The target was an NlpC/P60 domain-containing protein from Micromonosporaceae.

Target sequence: MPADPPTAAQVLGVARRLHDVVYVWGGVSTYGIDCSGLVHLAWRRFGVRLPRDADDQARATTPLALGEERPGDLYFFARPGRGVHHIGFVSAYPGARRQMLHACYTRRRVIDEPLAGDRADTLVAVHRVSDGRVSALGAD

Starting antibody Fv, with each chain numbered sequentially: VH: EVQLVESGGGLVQPGGSLRLSCAASEITISDDNMRWVRQAPGKGLEWVSDIYKIGAIFYADSVKGRFSISRDNSKNTMYLQMSDLRAEDTAVYYCARASPSKDEGASVWGQGTTVTVSS VL: DIQMTQSPASLSASVGDRVTISCQASQDIDEYLNWYQHKPGRAPKLLIFDASKLHTGVPSRFSGSGSGTHFTLTISSLQPEDIATYYCLQVYSYPLTFGGGTKVEIK

The structures here were computed rather than measured, so every effect on binding is a prediction.

## Round 1: light F49M and Y92W

We begin with two light-chain mutations, F49M and Y92W. Framework residue Phe49 had no steady contact with the target. Tyr92, in CDR-L3, lay against target Arg79 and Asp121, and its backbone hydrogen-bonded to that arginine.

The pair was predicted to diminish binding sharply, and the complex could not be modelled with confidence. Tryptophan may have been too bulky beside target Arg79, but the framework change could also have been responsible.

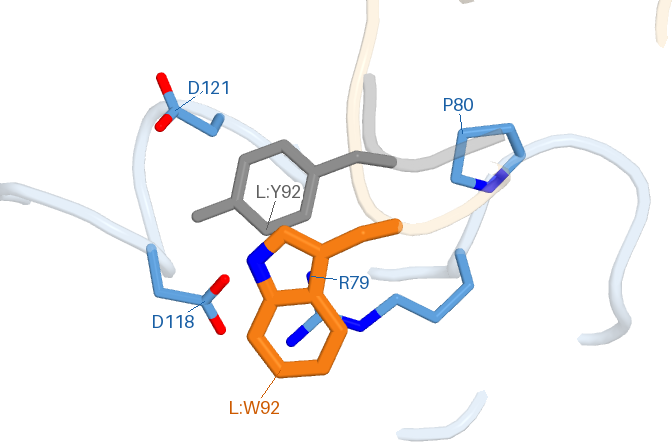
Light Y92W near target Arg79, Pro80, Asp118 and Asp121, with the old side chain gray, the new one orange and target residues blue. Only one of the repeated predictions is pictured each time, with dashes for its possible hydrogen bonds; the description keeps to bonds found in a majority of the models.

## Round 2: light Y32R

Next came light Y32R, in CDR-L1, where the tyrosine rested against target Arg79.

This variant ranked far worse than the start, with no reliable bound arrangement. An aromatic ring makes a good surface for an arginine to lie on, and replacing it with another positive charge probably turned a favorable contact into repulsion.

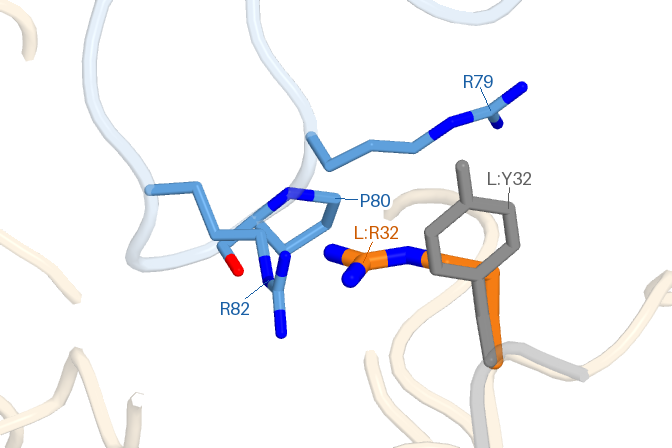
Light Y32R laid onto the earlier design's pose, with target Arg79, Pro80 and Arg82.

## Round 3: light F49N and S93A

Light F49N revisited the framework phenylalanine, while light S93A replaced a serine that only grazed target Pro80.

The result was a poorer predicted binder whose placement was uncertain. Both variants lacking light Phe49 had now fared badly, so its ring might support the neighboring loops, though it was never changed alone.

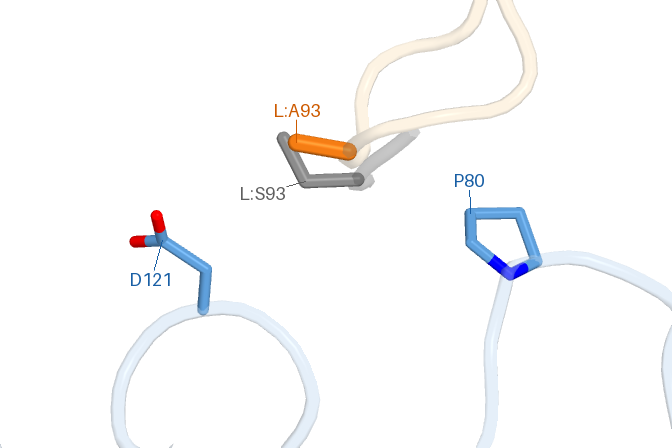
Light S93A with target Pro80 and Asp121.

## Round 4: heavy S30W and A98E

On the heavy chain, S30W and A98E came together. Ser30 hydrogen-bonded through its backbone to target Arg59, and Ala98 brushed target Gly81.

The design ranked worse, and no dependable model of the complex emerged. Glutamate may have lacked room so close to the target's backbone, although its effect could not be separated from the tryptophan's.

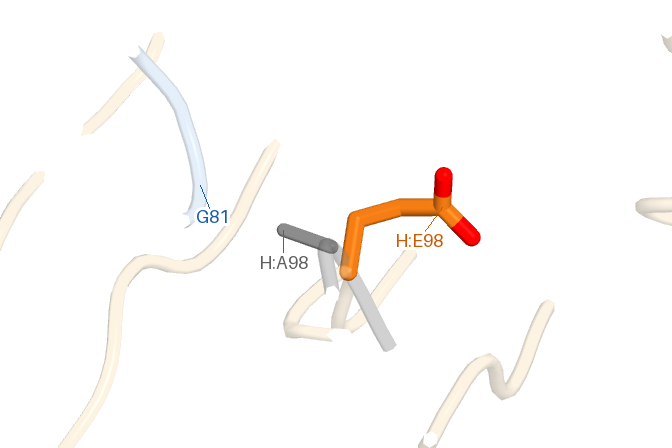
Heavy A98E beside target Gly81.

## Round 5: heavy P100R

Heavy P100R changed a CDR-H3 proline that made glancing contact with target Arg82.

It was predicted to bind far more weakly, again without a trustworthy pose. The mutation put positive charge near a target arginine and removed a residue that stiffens loops, and either could have hurt. The starting design remained the running best.

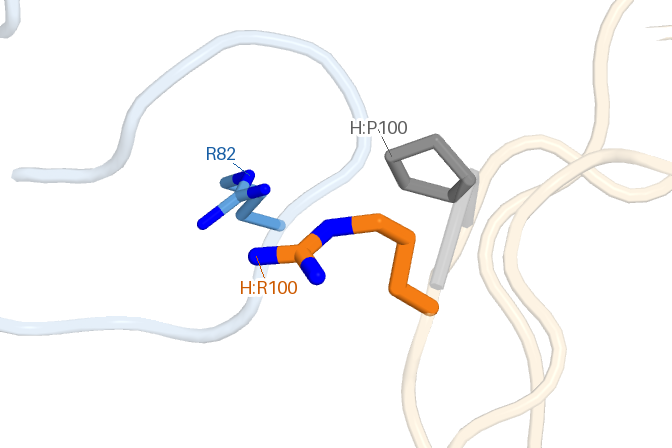
Heavy P100R laid onto the earlier design's pose, with target Arg82.

## Round 6: heavy S99D

One position back, heavy S99D replaced a serine that hydrogen-bonded to the backbone of target Gly81.

This mutation was predicted to boost binding greatly, and it gave a new running best. The aspartate settled against target Arg82 and formed a salt bridge with it, while heavy Glu104 lost its contact with that arginine. A well-placed charge pair was apparently worth more than the serine's hydrogen bond.

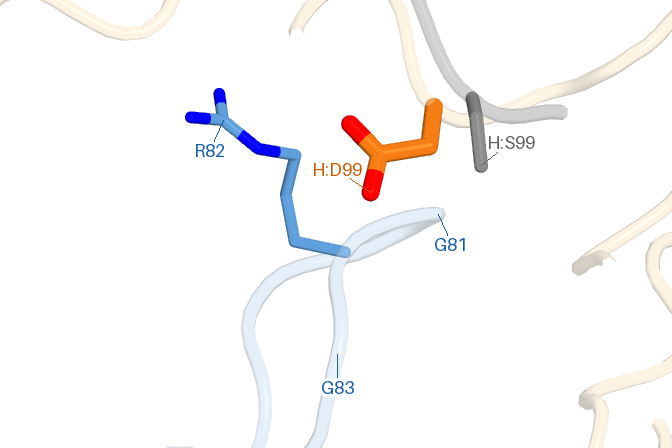
Heavy S99D with target Gly81, Arg82 and Gly83.

## Round 7: heavy Y52F and light S93Y

This round combined heavy Y52F with light S93Y. Heavy Tyr52, in CDR-H2, touched target Val124 and hydrogen-bonded to the backbone of target Arg79 and Gly81. Light Ser93 still only skimmed target Pro80.

The combination ranked better, and both mutations were carried forward. Heavy Phe52 gave up the hydrogen bonds but sat against nonpolar target Ala78, Pro80 and Val124. Light Tyr93 reached helical target residues Asp118, Asp121 and Thr122, hydrogen-bonding to Asp118. That added surface plausibly helped, though this round could not divide the credit.

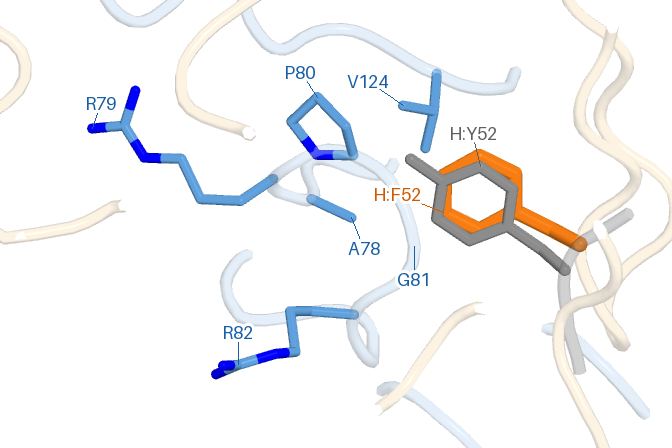
Heavy Y52F with target Ala78, Arg79, Pro80, Gly81, Arg82 and Val124.

## Round 8: heavy R35Y

Heavy R35Y replaced an arginine just within reach of target Pro80 and Gly81.

The variant was predicted to bind more weakly and was dropped. The tyrosine did meet target Gly81 and hydrogen-bond to its backbone, and heavy Asp103 and light Tyr32 gained contact with target Arg82. However, heavy Lys53 lost its salt bridge to target Asp55, heavy Phe52 left target Pro80, and heavy Asp99 no longer nestled against target Arg82. The ring seems to have shifted the fit at a net cost.

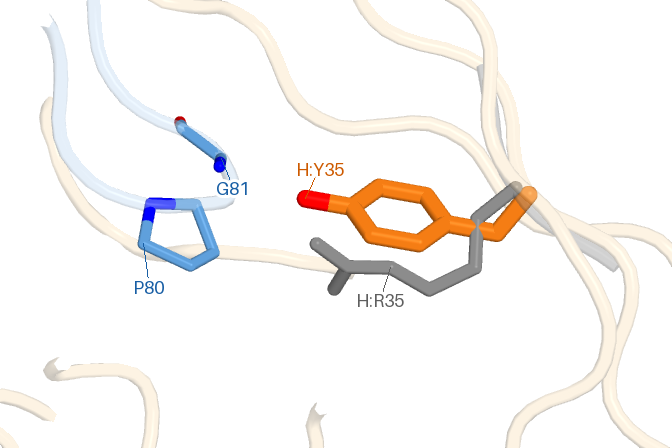
Heavy R35Y with target Pro80 and Gly81.

## Round 9: heavy S30R and light L96V

Then came heavy S30R with light L96V. By now heavy Ser30 had no lasting target contact, while light Leu96 touched target Pro80.

This was a better predicted binder, and it became the running best. The smaller light Val96 kept the proline contact. Heavy Arg30, however, sat near the like charge of target Arg59, and heavy Phe52 and Asp99 lost close contact with target Pro80 and Arg82, respectively. The contacts did not explain the gain.

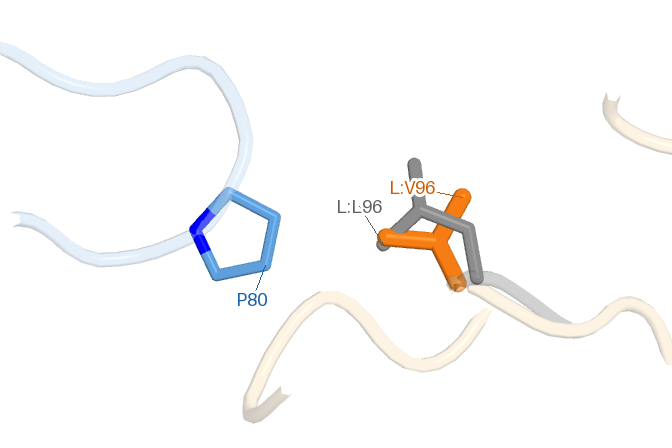
Light L96V beside target Pro80.

## Round 10: heavy S101H

Heavy S101H altered a CDR-H3 serine at the fringe of target Arg82.

Predicted binding was essentially unchanged, so the serine stayed. The histidine leaned on target Arg82, but heavy Asp99 lost its salt bridge to that residue and heavy Pro100 lost its contact. One way of holding the arginine had apparently been traded for another.

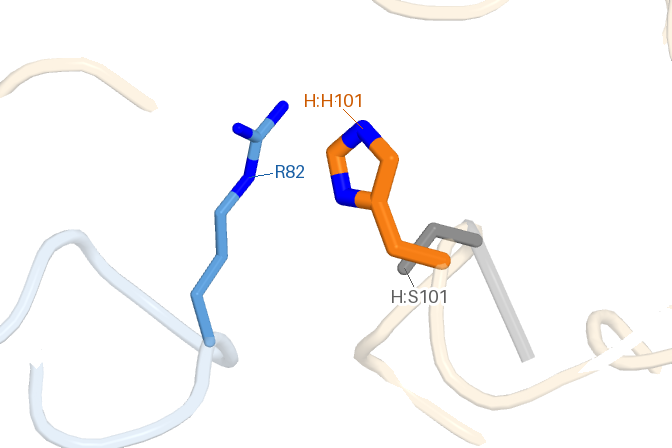
Heavy S101H beside target Arg82.

## Round 11: light V91I and Y94W

Two CDR-L3 residues grew through light V91I and Y94W. Val91 hardly reached target Arg79 and Pro80. Tyr94 lay on target Pro80 and hydrogen-bonded to the backbone of target Gly81.

Together they were predicted to diminish binding. Light Ile91 met target Pro80, and light Trp94 spread over target Ala78, Arg79, Pro80 and Val124. Yet the tyrosine's hydrogen bond vanished, heavy Asn33 let go of target Gly81, and heavy Asp99 lost its salt bridge. The extra bulk probably displaced polar interactions that mattered more.

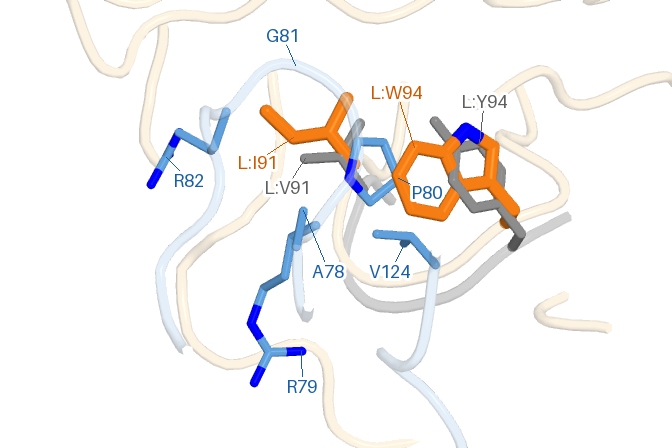
Light Y94W and V91I with target Ala78, Arg79, Pro80, Gly81, Arg82 and Val124.

## Round 12: heavy K53R and light V91Y

Heavy K53R was paired with light V91Y. The lysine formed a salt bridge with target Asp55, and the valine was only marginally in touch with target Arg79 and Pro80.

The design ranked about level with the running best and was not kept. Heavy Arg53 bridged to target Asp55 and Asp56 but also crowded the positive target Arg59. Light Tyr91 hydrogen-bonded to target Arg82, while heavy Ala56 slipped off target Val124. Gains and losses may have cancelled.

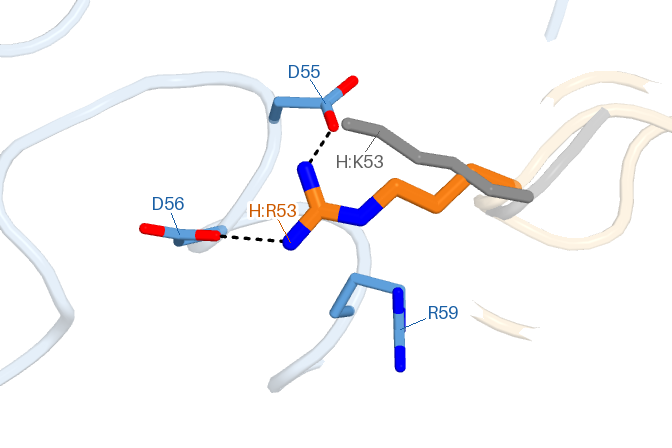
Heavy K53R with target Asp55, Asp56 and Arg59.

## Round 13: heavy D50N and light Y93N

Heavy D50N and light Y93N each introduced asparagine. Heavy Asp50 brushed target Pro80 and Gly81. Light Tyr93 hydrogen-bonded to target Asp118 and covered target Asp121 and Thr122.

The variant was a much poorer predicted binder. Neither asparagine made more than slight contact, and heavy Asn33 and light Tyr94 both lost hydrogen bonds to the backbone of target Gly81. Light Asn93 was probably too short to replace the tyrosine, and heavy Asp50 may have helped organize its polar neighbors.

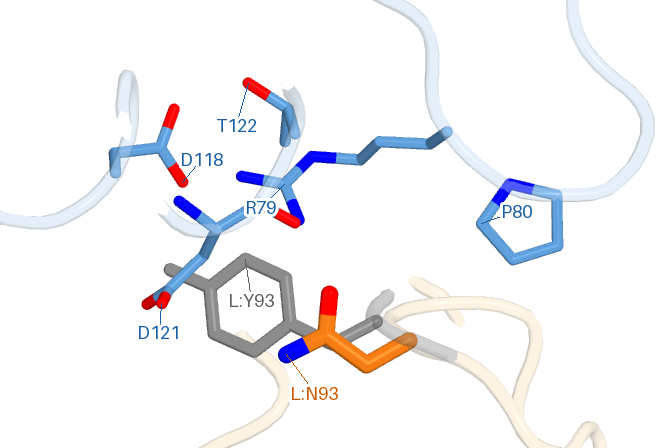
Light Y93N with target Arg79, Pro80, Asp118, Asp121 and Thr122.

## Round 14: light Y93P

Light Y93P changed that same tyrosine alone, the one contacting target Asp118, Asp121 and Thr122.

The proline variant ranked worse. It lost the hydrogen bond and merely grazed target Pro80 and Asp121, and heavy Ala56 came away from target Val124. This supported a real contribution from the tyrosine's reach, although proline could also have strained the loop.

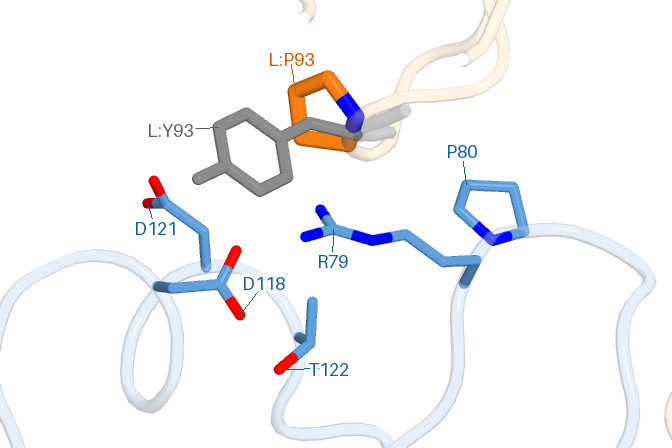
Light Y93P with target Arg79, Pro80, Asp118, Asp121 and Thr122.

## Round 15: light E31D

Light E31D shortened a CDR-L1 glutamate that had no consistent target contact.

It made no appreciable difference to predicted binding and was left behind. The aspartate likewise stayed clear of the target and kept the same charge, which probably explained the indifference.

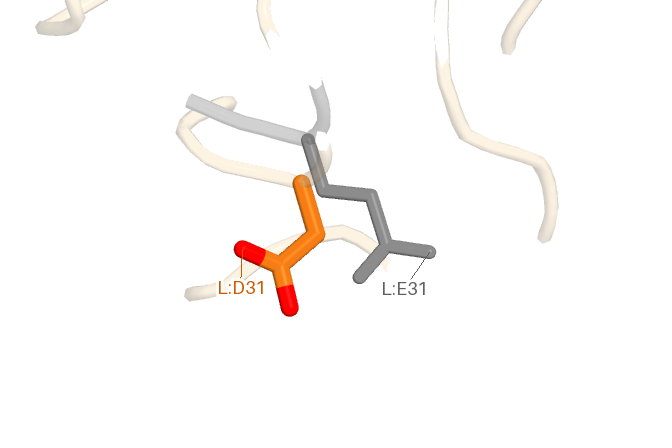
Light E31D, with no target residue close enough to be drawn.

## Round 16: heavy A56L and light Y92F

Here heavy A56L accompanied light Y92F. The alanine touched target Val124, and the tyrosine lay along target Arg79, hydrogen-bonding to it through the backbone.

The pair was predicted to bind much more weakly. Light Phe92 preserved those interactions, and heavy Leu56 reached target Ala125 as well as Val124. Farther away, heavy Asp31 lost its salt bridge to target Arg59. The larger leucine may have nudged the heavy chain out of place, but the missing tyrosine hydroxyl could not be ruled out.

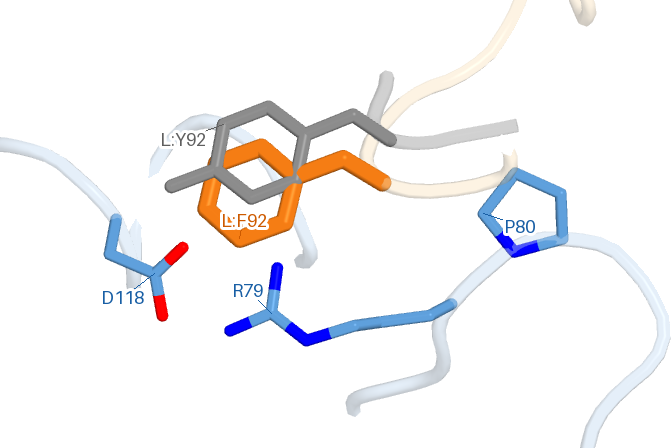
Light Y92F with target Arg79, Pro80 and Asp118.

## Round 17: heavy S101E and light V91Y

Heavy S101E was combined with light V91Y. The serine scarcely met target Arg82, and the valine scarcely met target Arg79 and Pro80.

The ranking stayed about the same, and neither mutation was adopted. Both new side chains pressed against target Arg82, heavy Glu101 with a salt bridge and light Tyr91 with a hydrogen bond. That arginine already had heavy Asp99 and light Asp50 as partners, so further ones perhaps had little to add.

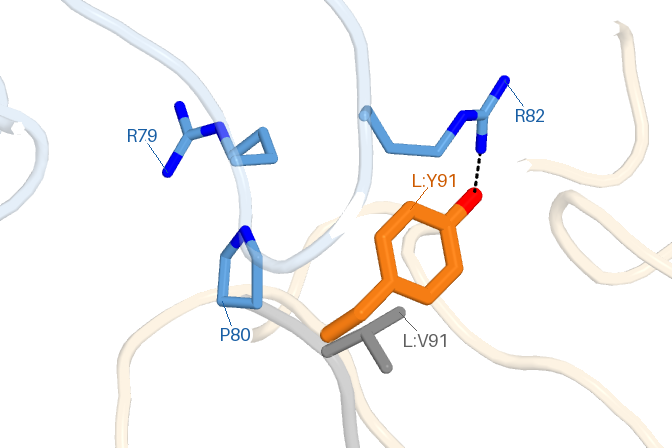
Light V91Y with target Arg79, Pro80 and Arg82.

## What the predictions favored

The overall best came from round 9, carrying heavy S30R, Y52F and S99D with light S93Y and L96V. It ranked far better than the start, and its interface was modelled with confidence.

Final sequences: VH: EVQLVESGGGLVQPGGSLRLSCAASEITIRDDNMRWVRQAPGKGLEWVSDIFKIGAIFYADSVKGRFSISRDNSKNTMYLQMSDLRAEDTAVYYCARADPSKDEGASVWGQGTTVTVSS VL: DIQMTQSPASLSASVGDRVTISCQASQDIDEYLNWYQHKPGRAPKLLIFDASKLHTGVPSRFSGSGSGTHFTLTISSLQPEDIATYYCLQVYYYPVTFGGGTKVEIK

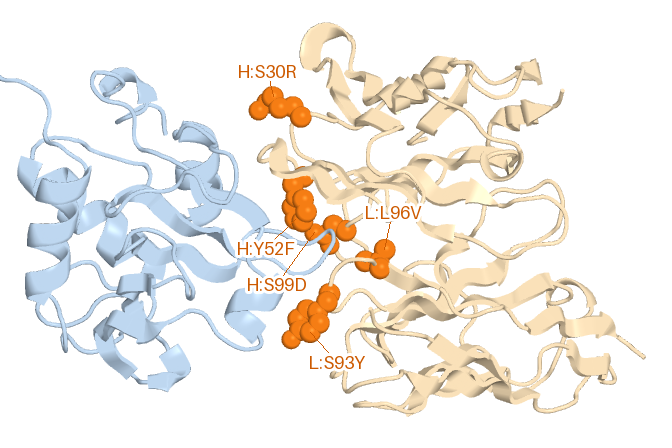
The final complex, with the target pale blue, the binder pale orange and side chains that differ from the start as orange spheres.

The predictions favored a binder built around the target loop from Ala78 to Val84. Target Arg82 called for acidic partners, at heavy 99 and light 50, and target Arg79 for the tyrosines at light 32 and 92. Light Tyr94 and Val96 cradled target Pro80, while heavy Asn33 and light Tyr94 hydrogen-bonded to the backbone of target Gly81.

Around that loop, the favored design used a tyrosine at light 93 to reach target Asp118, Asp121 and Thr122. Nonpolar heavy Phe52, Ile54, Ala56 and Phe58 covered target Ala58, Ala78, Val84 and Val124. Heavy Asp31 and Lys53 complemented the charges of target Arg59 and Asp55.

The predictions argued against new positive charge beside target Arg79 or Arg82, smaller residues in place of light Tyr93, and bulk that disturbed existing salt bridges and hydrogen bonds. Once target Arg82 was paired, surrounding it with more side chains brought no predicted gain.